An isoleucine near the end of a helix marked the site on this target, a thioredoxin-like fold domain-containing protein from Ustilaginomycotina. Nonpolar side chains from neighbouring helices lay around it, and more polar loops formed the rim. The binder was a nanobody of 118 residues.

Target sequence: MALPPSLQALSIGSLTAPNTLELFLDYLCPFSAKQLKGVNEHLLPLVIGDSAQYKDQVRIVIRPYPQPWHSSSTLLHESALAVAKIALTDPAVTAIPERNAFWLYSLELMKEQERFFDGPARGKAPDQIRGELATLAIETVGEGPKKRKQNAIHRDLQATPLGQSVKNLIRVEKEGNGGSAVVPELKYCVKLGRQNGIHVTPTCLWNGLVEGSISSSFDQAAWRDFLGKQIA

Starting nanobody: ELQLVESGGGLVQAGGSLTVSCAASGRTISTYSLGWSRQAPGKERELVAVINAGGFTFYADTVKGRFTISRDNAKNTLYLQMNSLKPEDTAMYYCAAWRLGLNAETYWGQGTQVTVSG

The two are predicted to dock like this:
């Protein structure tokens, strides 16, 4: 399950890991949010880091997969794909979750998803939502929370290379129907989901096969049990 | 700390070409995203071009097809080749280097002036 060059940041964990977990997620799906939070809190300590019981055994890939019944979902996914493209760097750096801007922004989108549900977003134009998403990306990965309170020049965030890059990548032209600059990446993600027969989010693939035993409710003990059966 | 120093700015006739450079010191740039922004008098700073650590590039619409960003990690240097220059390209050009994430870093140079007459 290769990634295009522009989307290598969708992956965390060792590139030489013998096992791959793929998470097909929608940023506006509440169960996708529960799945990603659980993976971050319960799975990562088992597979990433010097103290991990299954260190370097599992590579984790987020597969962005917007569903058409969440009307703002495409906008959130485009902002995440913009971050993935801008943040691309040495794979050894993006393998580390705390240094992977796409991973960090994905967690924040899931945490903040209710702002963009059909109800709360119903009175917002798409460009207003794009503006909110660009600001959220800057605040999450461009100026960490600890620096915002100590920096009185809050408006400088919009002039940063990150802020301008996100805004440029997710904007649409006044005329035509061509979409944003990240539509090619979005089309790739949707095509991959369709080709794999993925009909619902979250859906987890273990080594390329749908793994129905994985629940968004898995705690650390459940993940340890799963890994013990799959890796032993 | 990463320090950035631009050079190569100057006066050029409309339709001409100019290369500006940004030399980095203190750290290697290999894991940084790099970019050029510009600011004309009385205007907001605007993004011109970005090249990420993987070599992926993107440009502002106003410069597409005329400007080329490149990086040389071995020389710790960023470049902007500017062709078919217009008076509207007159600005102070700033290089930047950034890494994203929980401990994000952004560094800026002091700028180099490009003036296009014609």
């Amino acid at each position: 399950m290769a990634l295009p060059p522009s989307l290598q940041a969708l992956s965390i964990g060792s590139l030489t890991a013998p096992n791959t977990l793929e998470l097909f997620l929608d940023y506006l799906c509440p169960f996708s949010a529960k799945q990603l939070k659980g993976v971050n809190e319960h799975l990562l300590p088992l597979v990433i880091g010097d103290s991990a019981q299954y260190k370097d055994q599992v590579r984790i890939v987020i597969r962005p997969y917007p569903q058409p019944w969440h009307s703002s979902s495409t906008l959130l996914h485009e902002s995440a794909l913009a971050v993935a493209k801008i943040a691309l760097t040495d794979p050894a750096v993006t393998a580390i979750p705390e240094r992977n801007a796409f991973w960090l922004y994905s967690l924040e989108l899931m945490k903040e998803q209710e702002r963009f549900f059909d109800g709360p977003a119903r009175g917002k134009a798409p460009d207003q939502i794009r503006g909110e998403l660009a600001t959220l990306a800057i605040e999450t990965v461009g100026e960490g929370p600890k620096k915002r309170k100590q920096n009185a020049i809050h408006r400088d965030l919009q002039a940063t290379p990150l802020g301008q890059s996100v805004k440029n990548l997710i904007r649409v032209e006044k005329e035509g129907n061509g979409g944003s600059a990240v539509v090619p990446e979005l089309k790739y993600c949707v095509k991959l989901g369709r080709q794999n027969g993925i009909h619902v989010t979250p859906t987890c693939l273990w080594n390329g096969l749908v793994e129905g035993s994985i629940s968004s409710s898995f705690d650390q003990a459940a993940w340890r049990d799963f890994l013990g059966k799959q890796i032993a | 700390e990463l320090q950035l120093v631009e050079s190569g700015g100057g006066l050029v006739q409309a339709g001409g070409s100019l290369t500006v450079s940004c030399a980095a010191s203190g750290r290697t740039i290999s894991t940084y995203s790099l970019g050029w922004s510009r600011q004309a008098p009385g205007k907001e700073r605007e993004l011109v071009a970005v090249i990420n650590a993987g070599g992926f590039t993107f440009y502002a619409d106003t410069v597409k097809g005329r400007f080329t960003i490149s990086r040389d990690n071995a020389k710790n240097t960023l470049y902007l080749q500017m062709n078919s220059l217009k008076p509207e390209d007159t600005a102070m050009y700033y290089c930047a280097a950034w890494r994203l994430g929980l401990n994000a870093e952004t560094y800026w140079g002091q700028g180099t002036q490009v003036t296009v007459s014609g």

Every structure and binding outcome described here was predicted by computation rather than measured. Residues are numbered sequentially along each chain, not by an antibody scheme.

At the start, the backbone of that isoleucine, target I86, was hydrogen bonded to binder S33 in CDR1. CDR2 lay against target K85, L88 and T89, while binder L100 in CDR3 nestled among target A87, A101, V141 and L162. Each step modified the best design so far, called the baseline.

## Step 1: T31->D and S33->T

Given T31->D and S33->T in CDR1, predicted binding was essentially unaltered. Threonine retained a hydroxyl and, like serine, bonded to the backbone of target I86. Binder position 31 only grazed target T89 before and after. The starting design remained the baseline.

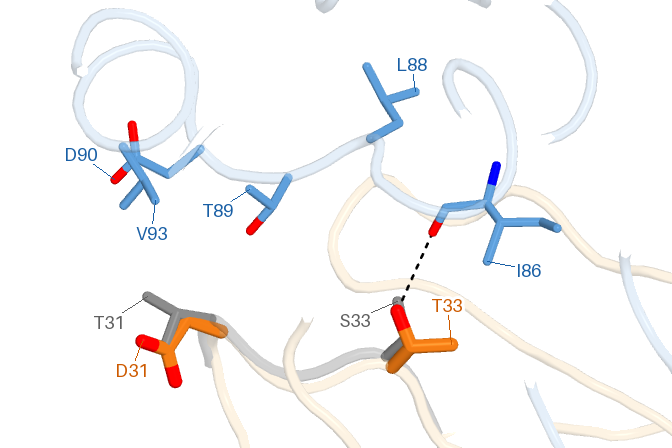
T31->D and S33->T near target I86 and T89, with old side chains gray, new ones orange and target residues blue. Dashes in these pictures mark polar contacts in a single prediction; the text follows the consensus of the predictions, so the two can differ.

## Step 2: V50->I and N52->D

The predicted affinity of the V50->I, N52->D variant decreased, and it was set aside. In CDR2, V50 had brushed target S165, while N52 had bonded to the backbone of target K85 and leaned on L88. Aspartate lacks asparagine's hydrogen bond donor, a possible cause, but no reliable pose emerged to test that idea.

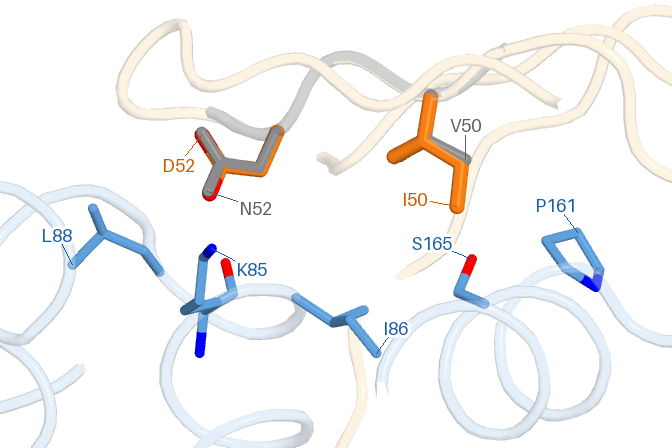
V50->I and N52->D laid onto the earlier design's pose, beside target K85, L88 and S165.

## Step 3: W98->I and T106->Y

When W98->I and T106->Y were modeled in CDR3, the complex was destabilized. Binder W98 had rested on target P161, whereas T106 had no steady partner. Aromatic faces suit proline rings, so losing one may have mattered, although the variant could not be placed with confidence. Neither replacement was kept.

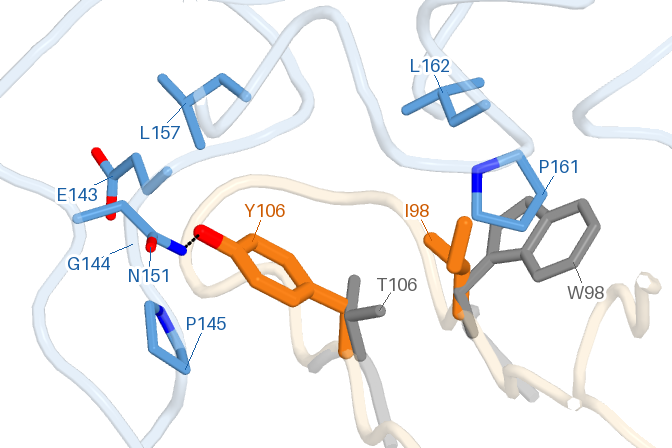
W98->I and T106->Y with target E143, P161 and L162.

## Step 4: S33->V and W98->Y

The modeled interaction benefited greatly from S33->V and W98->Y, and this variant became the baseline. Binder V33 exchanged the backbone hydrogen bond for nonpolar packing on target I86. Binder Y98 still met target P161, but also reached I86 and L162 and hydrogen bonded to S165. The framework joined in, with binder S37 bonding to target Q164 and binder L47 touching target N168. Closer cover of the isoleucine and a partnered tyrosine hydroxyl were both plausible contributors, but their shares could not be separated.

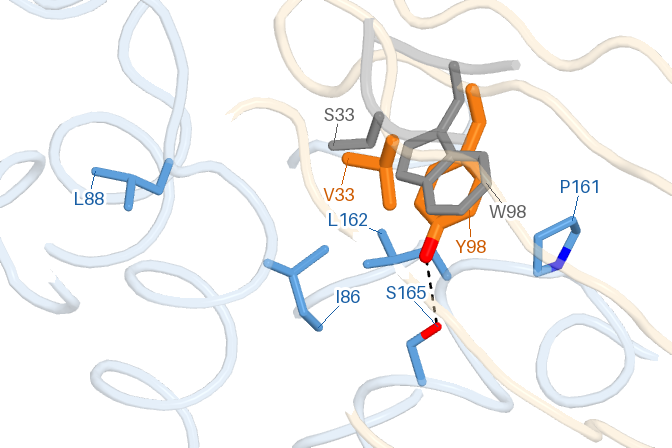
S33->V and W98->Y around target I86, P161, L162 and S165.

## Step 5: T31->E and Y98->W

With the binder carrying T31->E and Y98->W, expected affinity fell sharply, so the baseline stood. The restored tryptophan touched only target P161, giving up I86, L162 and the bond to S165, and framework contacts with target Q164 and N168 lapsed. Binder E31 gained a salt bridge to target R99, which apparently could not offset those losses.

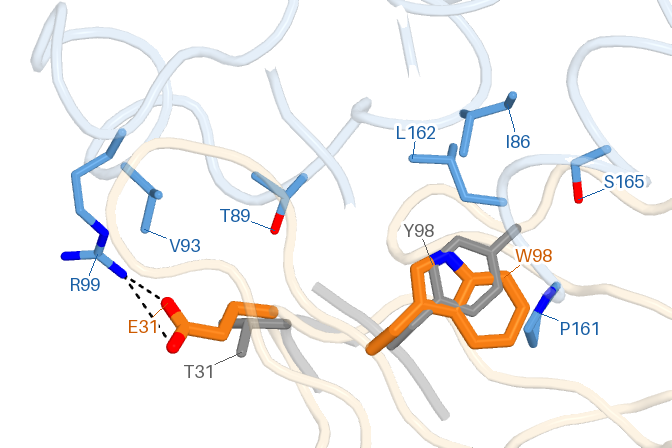
T31->E and Y98->W with target R99, P161 and S165.

## Step 6: G54->T

Given G54->T alone, predicted binding improved, and the replacement was carried forward. This CDR2 glycine had made a backbone hydrogen bond with target L88; threonine instead laid a side chain against L88 and T89. The added packing seemed to outweigh that bond and two other losses, between binder S37 and target Q164 and between binder L100 and target A87.

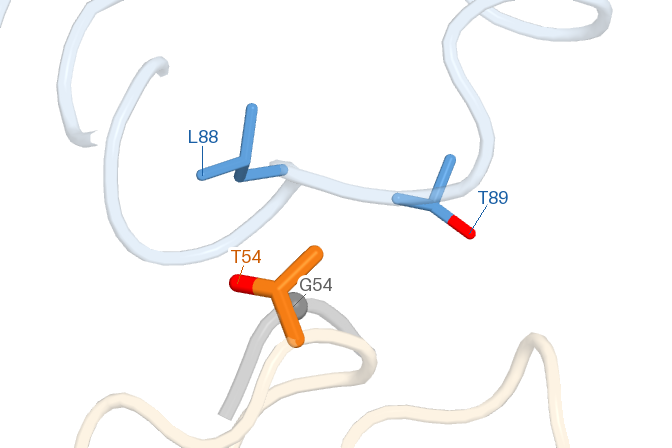
G54->T beside target L88 and T89.

## Step 7: T31->E and L102->E

The computed affinity of the T31->E, L102->E variant decreased, and both replacements were dropped. Binder E31 again paired with target R99. In CDR3, E102 surrendered leucine's contact with target L104 and, while bonding to target E98 through the backbone, brought two negative charges together. Repulsion and lost packing were likely costs, and binder contacts with target N168 also thinned.

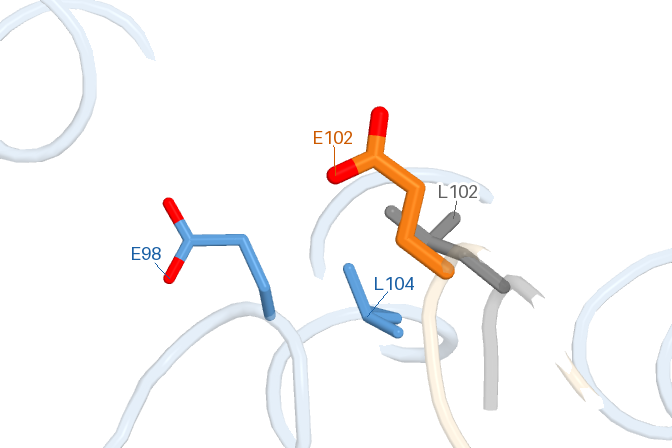
L102->E beside target E98 and L104.

## Step 8: V50->W and L102->I

When V50->W and L102->I were modeled, the complex was stabilized, giving a new baseline. Where valine had scarcely reached target S165, binder W50 spanned I86, S165 and L169 and hydrogen bonded to N168, taking over some surface from binder F58. Binder I102 preserved the contact with target L104. The contacts pointed to the indole, a broad face with one donor, although its effect was not isolated.

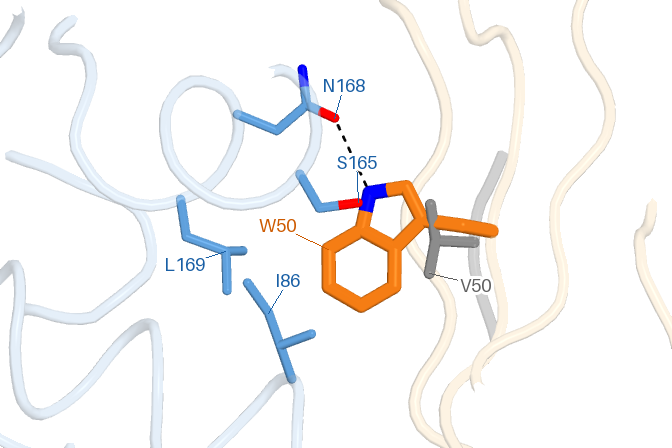
V50->W with target I86, S165, N168 and L169.

## Step 9: A53->F and Y98->V

The predicted interaction suffered badly under A53->F and Y98->V, and neither was retained. Binder F53 extended beyond target T89 to D90 and P91, while the short V98 lost tyrosine's hold on target P161, L162 and S165. The pose shifted, and binder W50 parted from target N168 and L169. Either replacement could have been responsible.

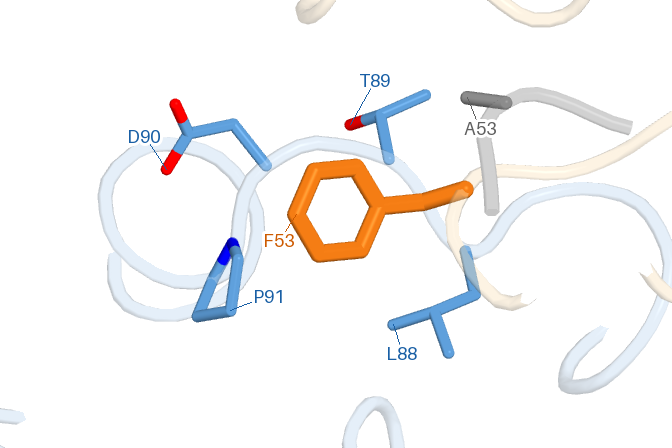
A53->F along target L88, T89, D90 and P91.

## Step 10: A104->Y and T106->N

With A104->Y and T106->N in CDR3, expected affinity fell steeply, leaving the baseline unchanged. Binder Y104 spread from target G142 onto V141 and E143 and bonded to the G142 backbone. However, binder T106 had by now acquired a hydrogen bond to target E143 and contact with P161, and asparagine kept neither. Binder W50 also lost target N168 and L169, suggesting that the local gain came at a wider cost.

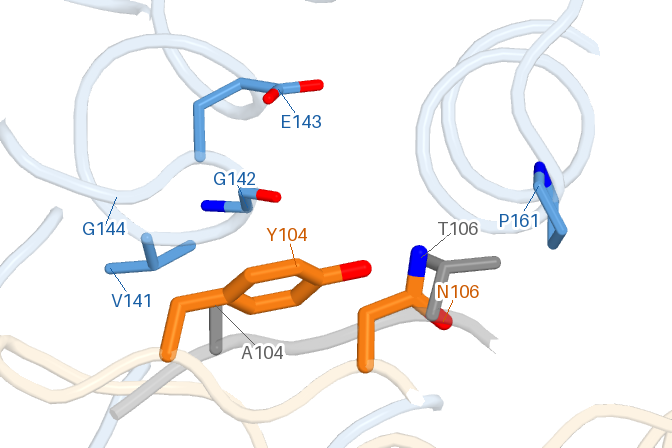
A104->Y and T106->N near target V141, G142, E143 and P161.

## Step 11: F58->L and L100->I

Given F58->L and L100->I, predicted binding was diminished, and the pair was discarded. Binder L58 still touched target N168 and L169, and I100 still met target I86, A87, A101, V141 and L162. These unchanged partners did not explain the result, though binder W50 lost its bond to target N168.

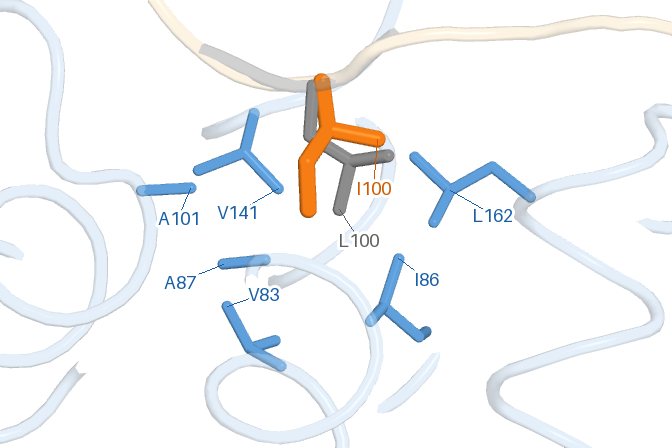
L100->I among target I86, A87, A101, V141 and L162.

## Step 12: L100->W

The L100->W variant's computed affinity decreased greatly, so leucine stayed. Tryptophan met most of the same nonpolar cluster but lost target V141, and the pose moved, separating binder W50 from its hydrogen bond and binder F56 from target L169. The pocket appeared too small to accept an indole without displacing the nanobody.

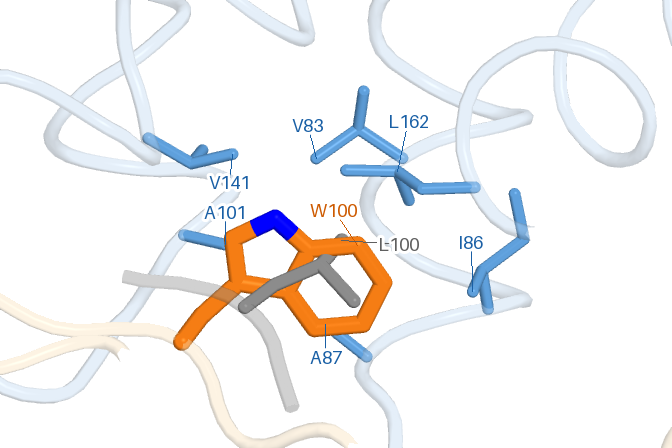
L100->W among target I86, A87, A101, V141 and L162.

## Step 13: W50->R

When W50->R was modeled, the complex was severely destabilized, and tryptophan was retained. No dependable pose was found. Arginine can donate hydrogen bonds, but a flexible, charged chain was presumably a poor substitute for a rigid ring against target I86 and L169.

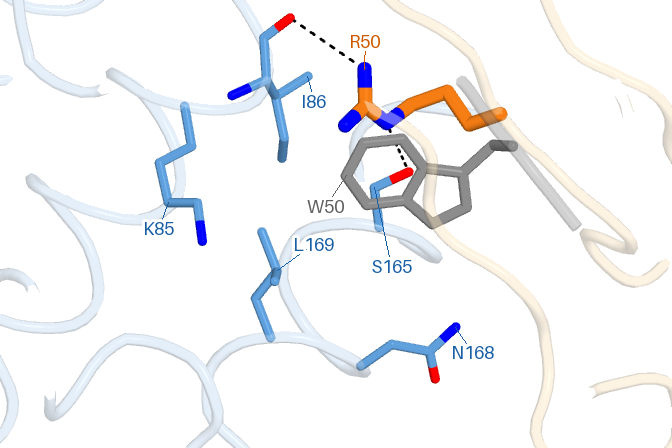
W50->R with target I86, S165, N168 and L169.

## Step 14: A53->Y

The modeled interaction suffered heavily from A53->Y alone, and alanine remained. Like phenylalanine in step 9, tyrosine reached target D90 and P91 as the pose shifted. Again binder W50 lost target N168 and L169, and binder T54 lost target T89. The repetition suggested that a ring here was enough to lever CDR2 out of place.

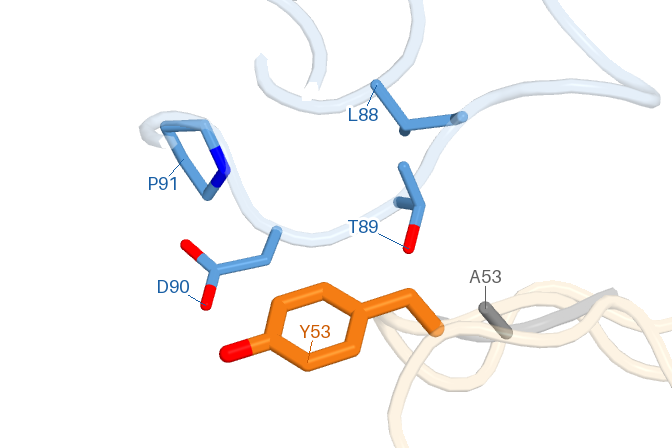
A53->Y along target L88, T89, D90 and P91.

## Step 15: W50->Q and A53->I

With the binder carrying W50->Q and A53->I, expected affinity fell far below the baseline, which was kept. The variant's placement was uncertain. Glutamine removed the broad face that had covered target I86 and L169, while isoleucine added bulk where alanine had met target T89; either might have done harm.

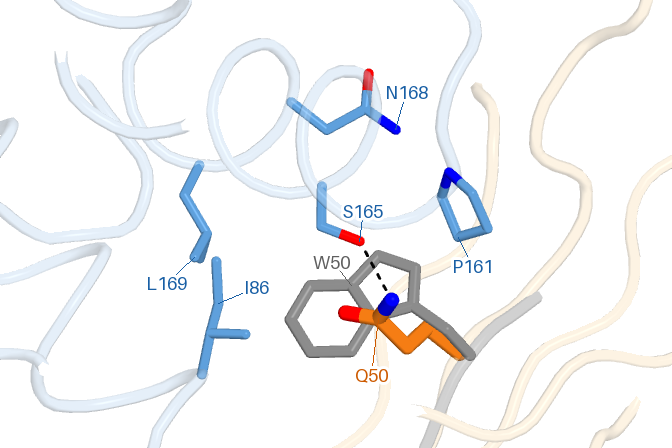
W50->Q with target I86, S165, N168 and L169.

## Step 16: I102->L and T106->K

Given I102->L and T106->K, predicted binding was diminished, and neither was adopted. Binder L102 bonded to the backbone of target E98 but left L104, which leucine had touched in earlier designs. Binder K106 formed a salt bridge with target E143, yet both it and binder Y98 lost target P161. The charge pair seemingly did not repay the lost packing.

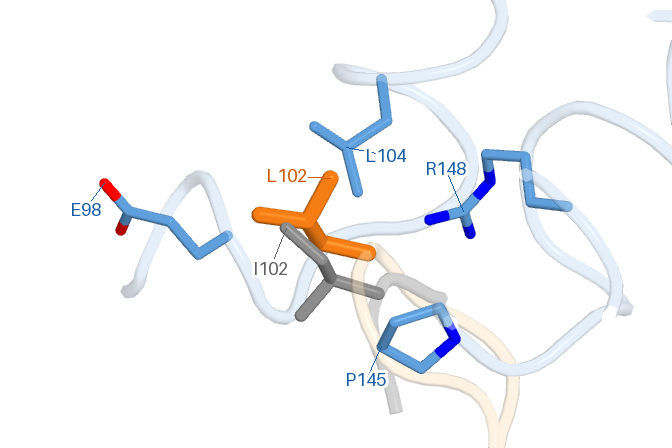
I102->L near target E98 and L104.

## Step 17: N52->V and T54->W

The computed affinity of the N52->V, T54->W variant decreased sharply, and it was set aside. Binder V52 touched target I86 but could not supply asparagine's bond to the K85 backbone. Binder W54 bonded there instead, leaving target L88 and T89 for S6 and K85. Binder W50 lost target I86, S165 and N168, a disruption that probably contributed.

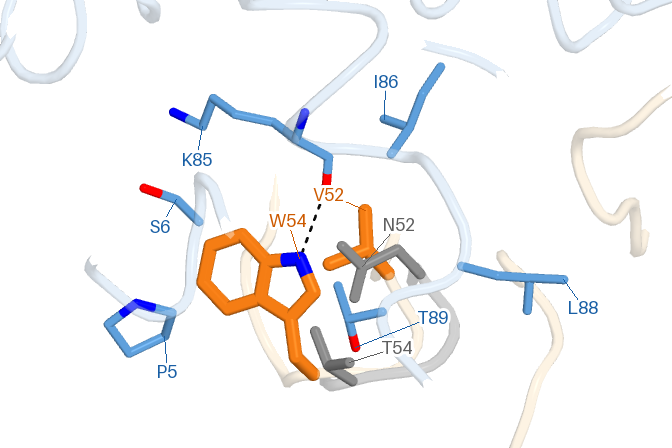
N52->V and T54->W with target S6, K85, I86, L88 and T89.

## The resulting design

The baseline from step 8 was the best overall, with far better predicted binding than the start. It carried S33->V, V50->W, G54->T, W98->Y and L102->I, and its interface was modeled with confidence.

Final nanobody: ELQLVESGGGLVQAGGSLTVSCAASGRTISTYVLGWSRQAPGKERELVAWINATGFTFYADTVKGRFTISRDNAKNTLYLQMNSLKPEDTAMYYCAAYRLGINAETYWGQGTQVTVSG

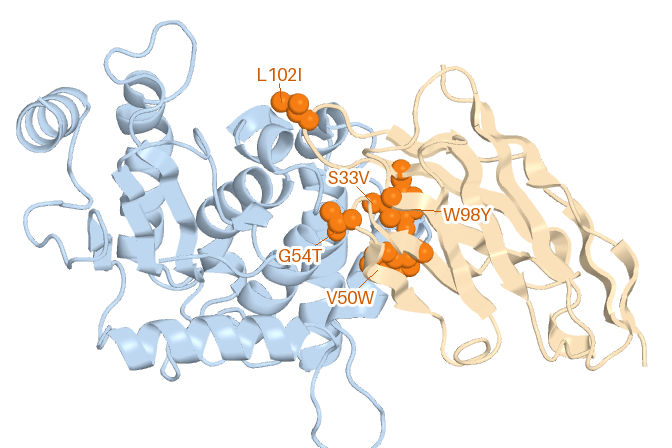
The final complex, with the target pale blue, the binder pale orange and side chains differing from the start as orange spheres.

The predictions favored close nonpolar cover of target I86 and its neighbouring helices, supported by a few hydrogen bonds. On the binder, this meant valine at 33, leucine in the pocket at 100, and aromatic residues able to hydrogen bond at 50 and 98: tryptophan for target N168 and tyrosine for target S165. At the rim, they favored an amide at binder position 52, a small residue at 53 and threonine at 54. Binder I102 and T106 also belonged to the preferred design, although, like positions 33, 52 and 98, they were changed only in pairs.

The predictions disfavored large rings at binder positions 53 and 100, arginine at 50 and, less certainly, an acid facing target E98. Variants that gained peripheral salt bridges or extra loop contacts while loosening the hold of binder W50 or Y98 were repeatedly predicted to bind less well.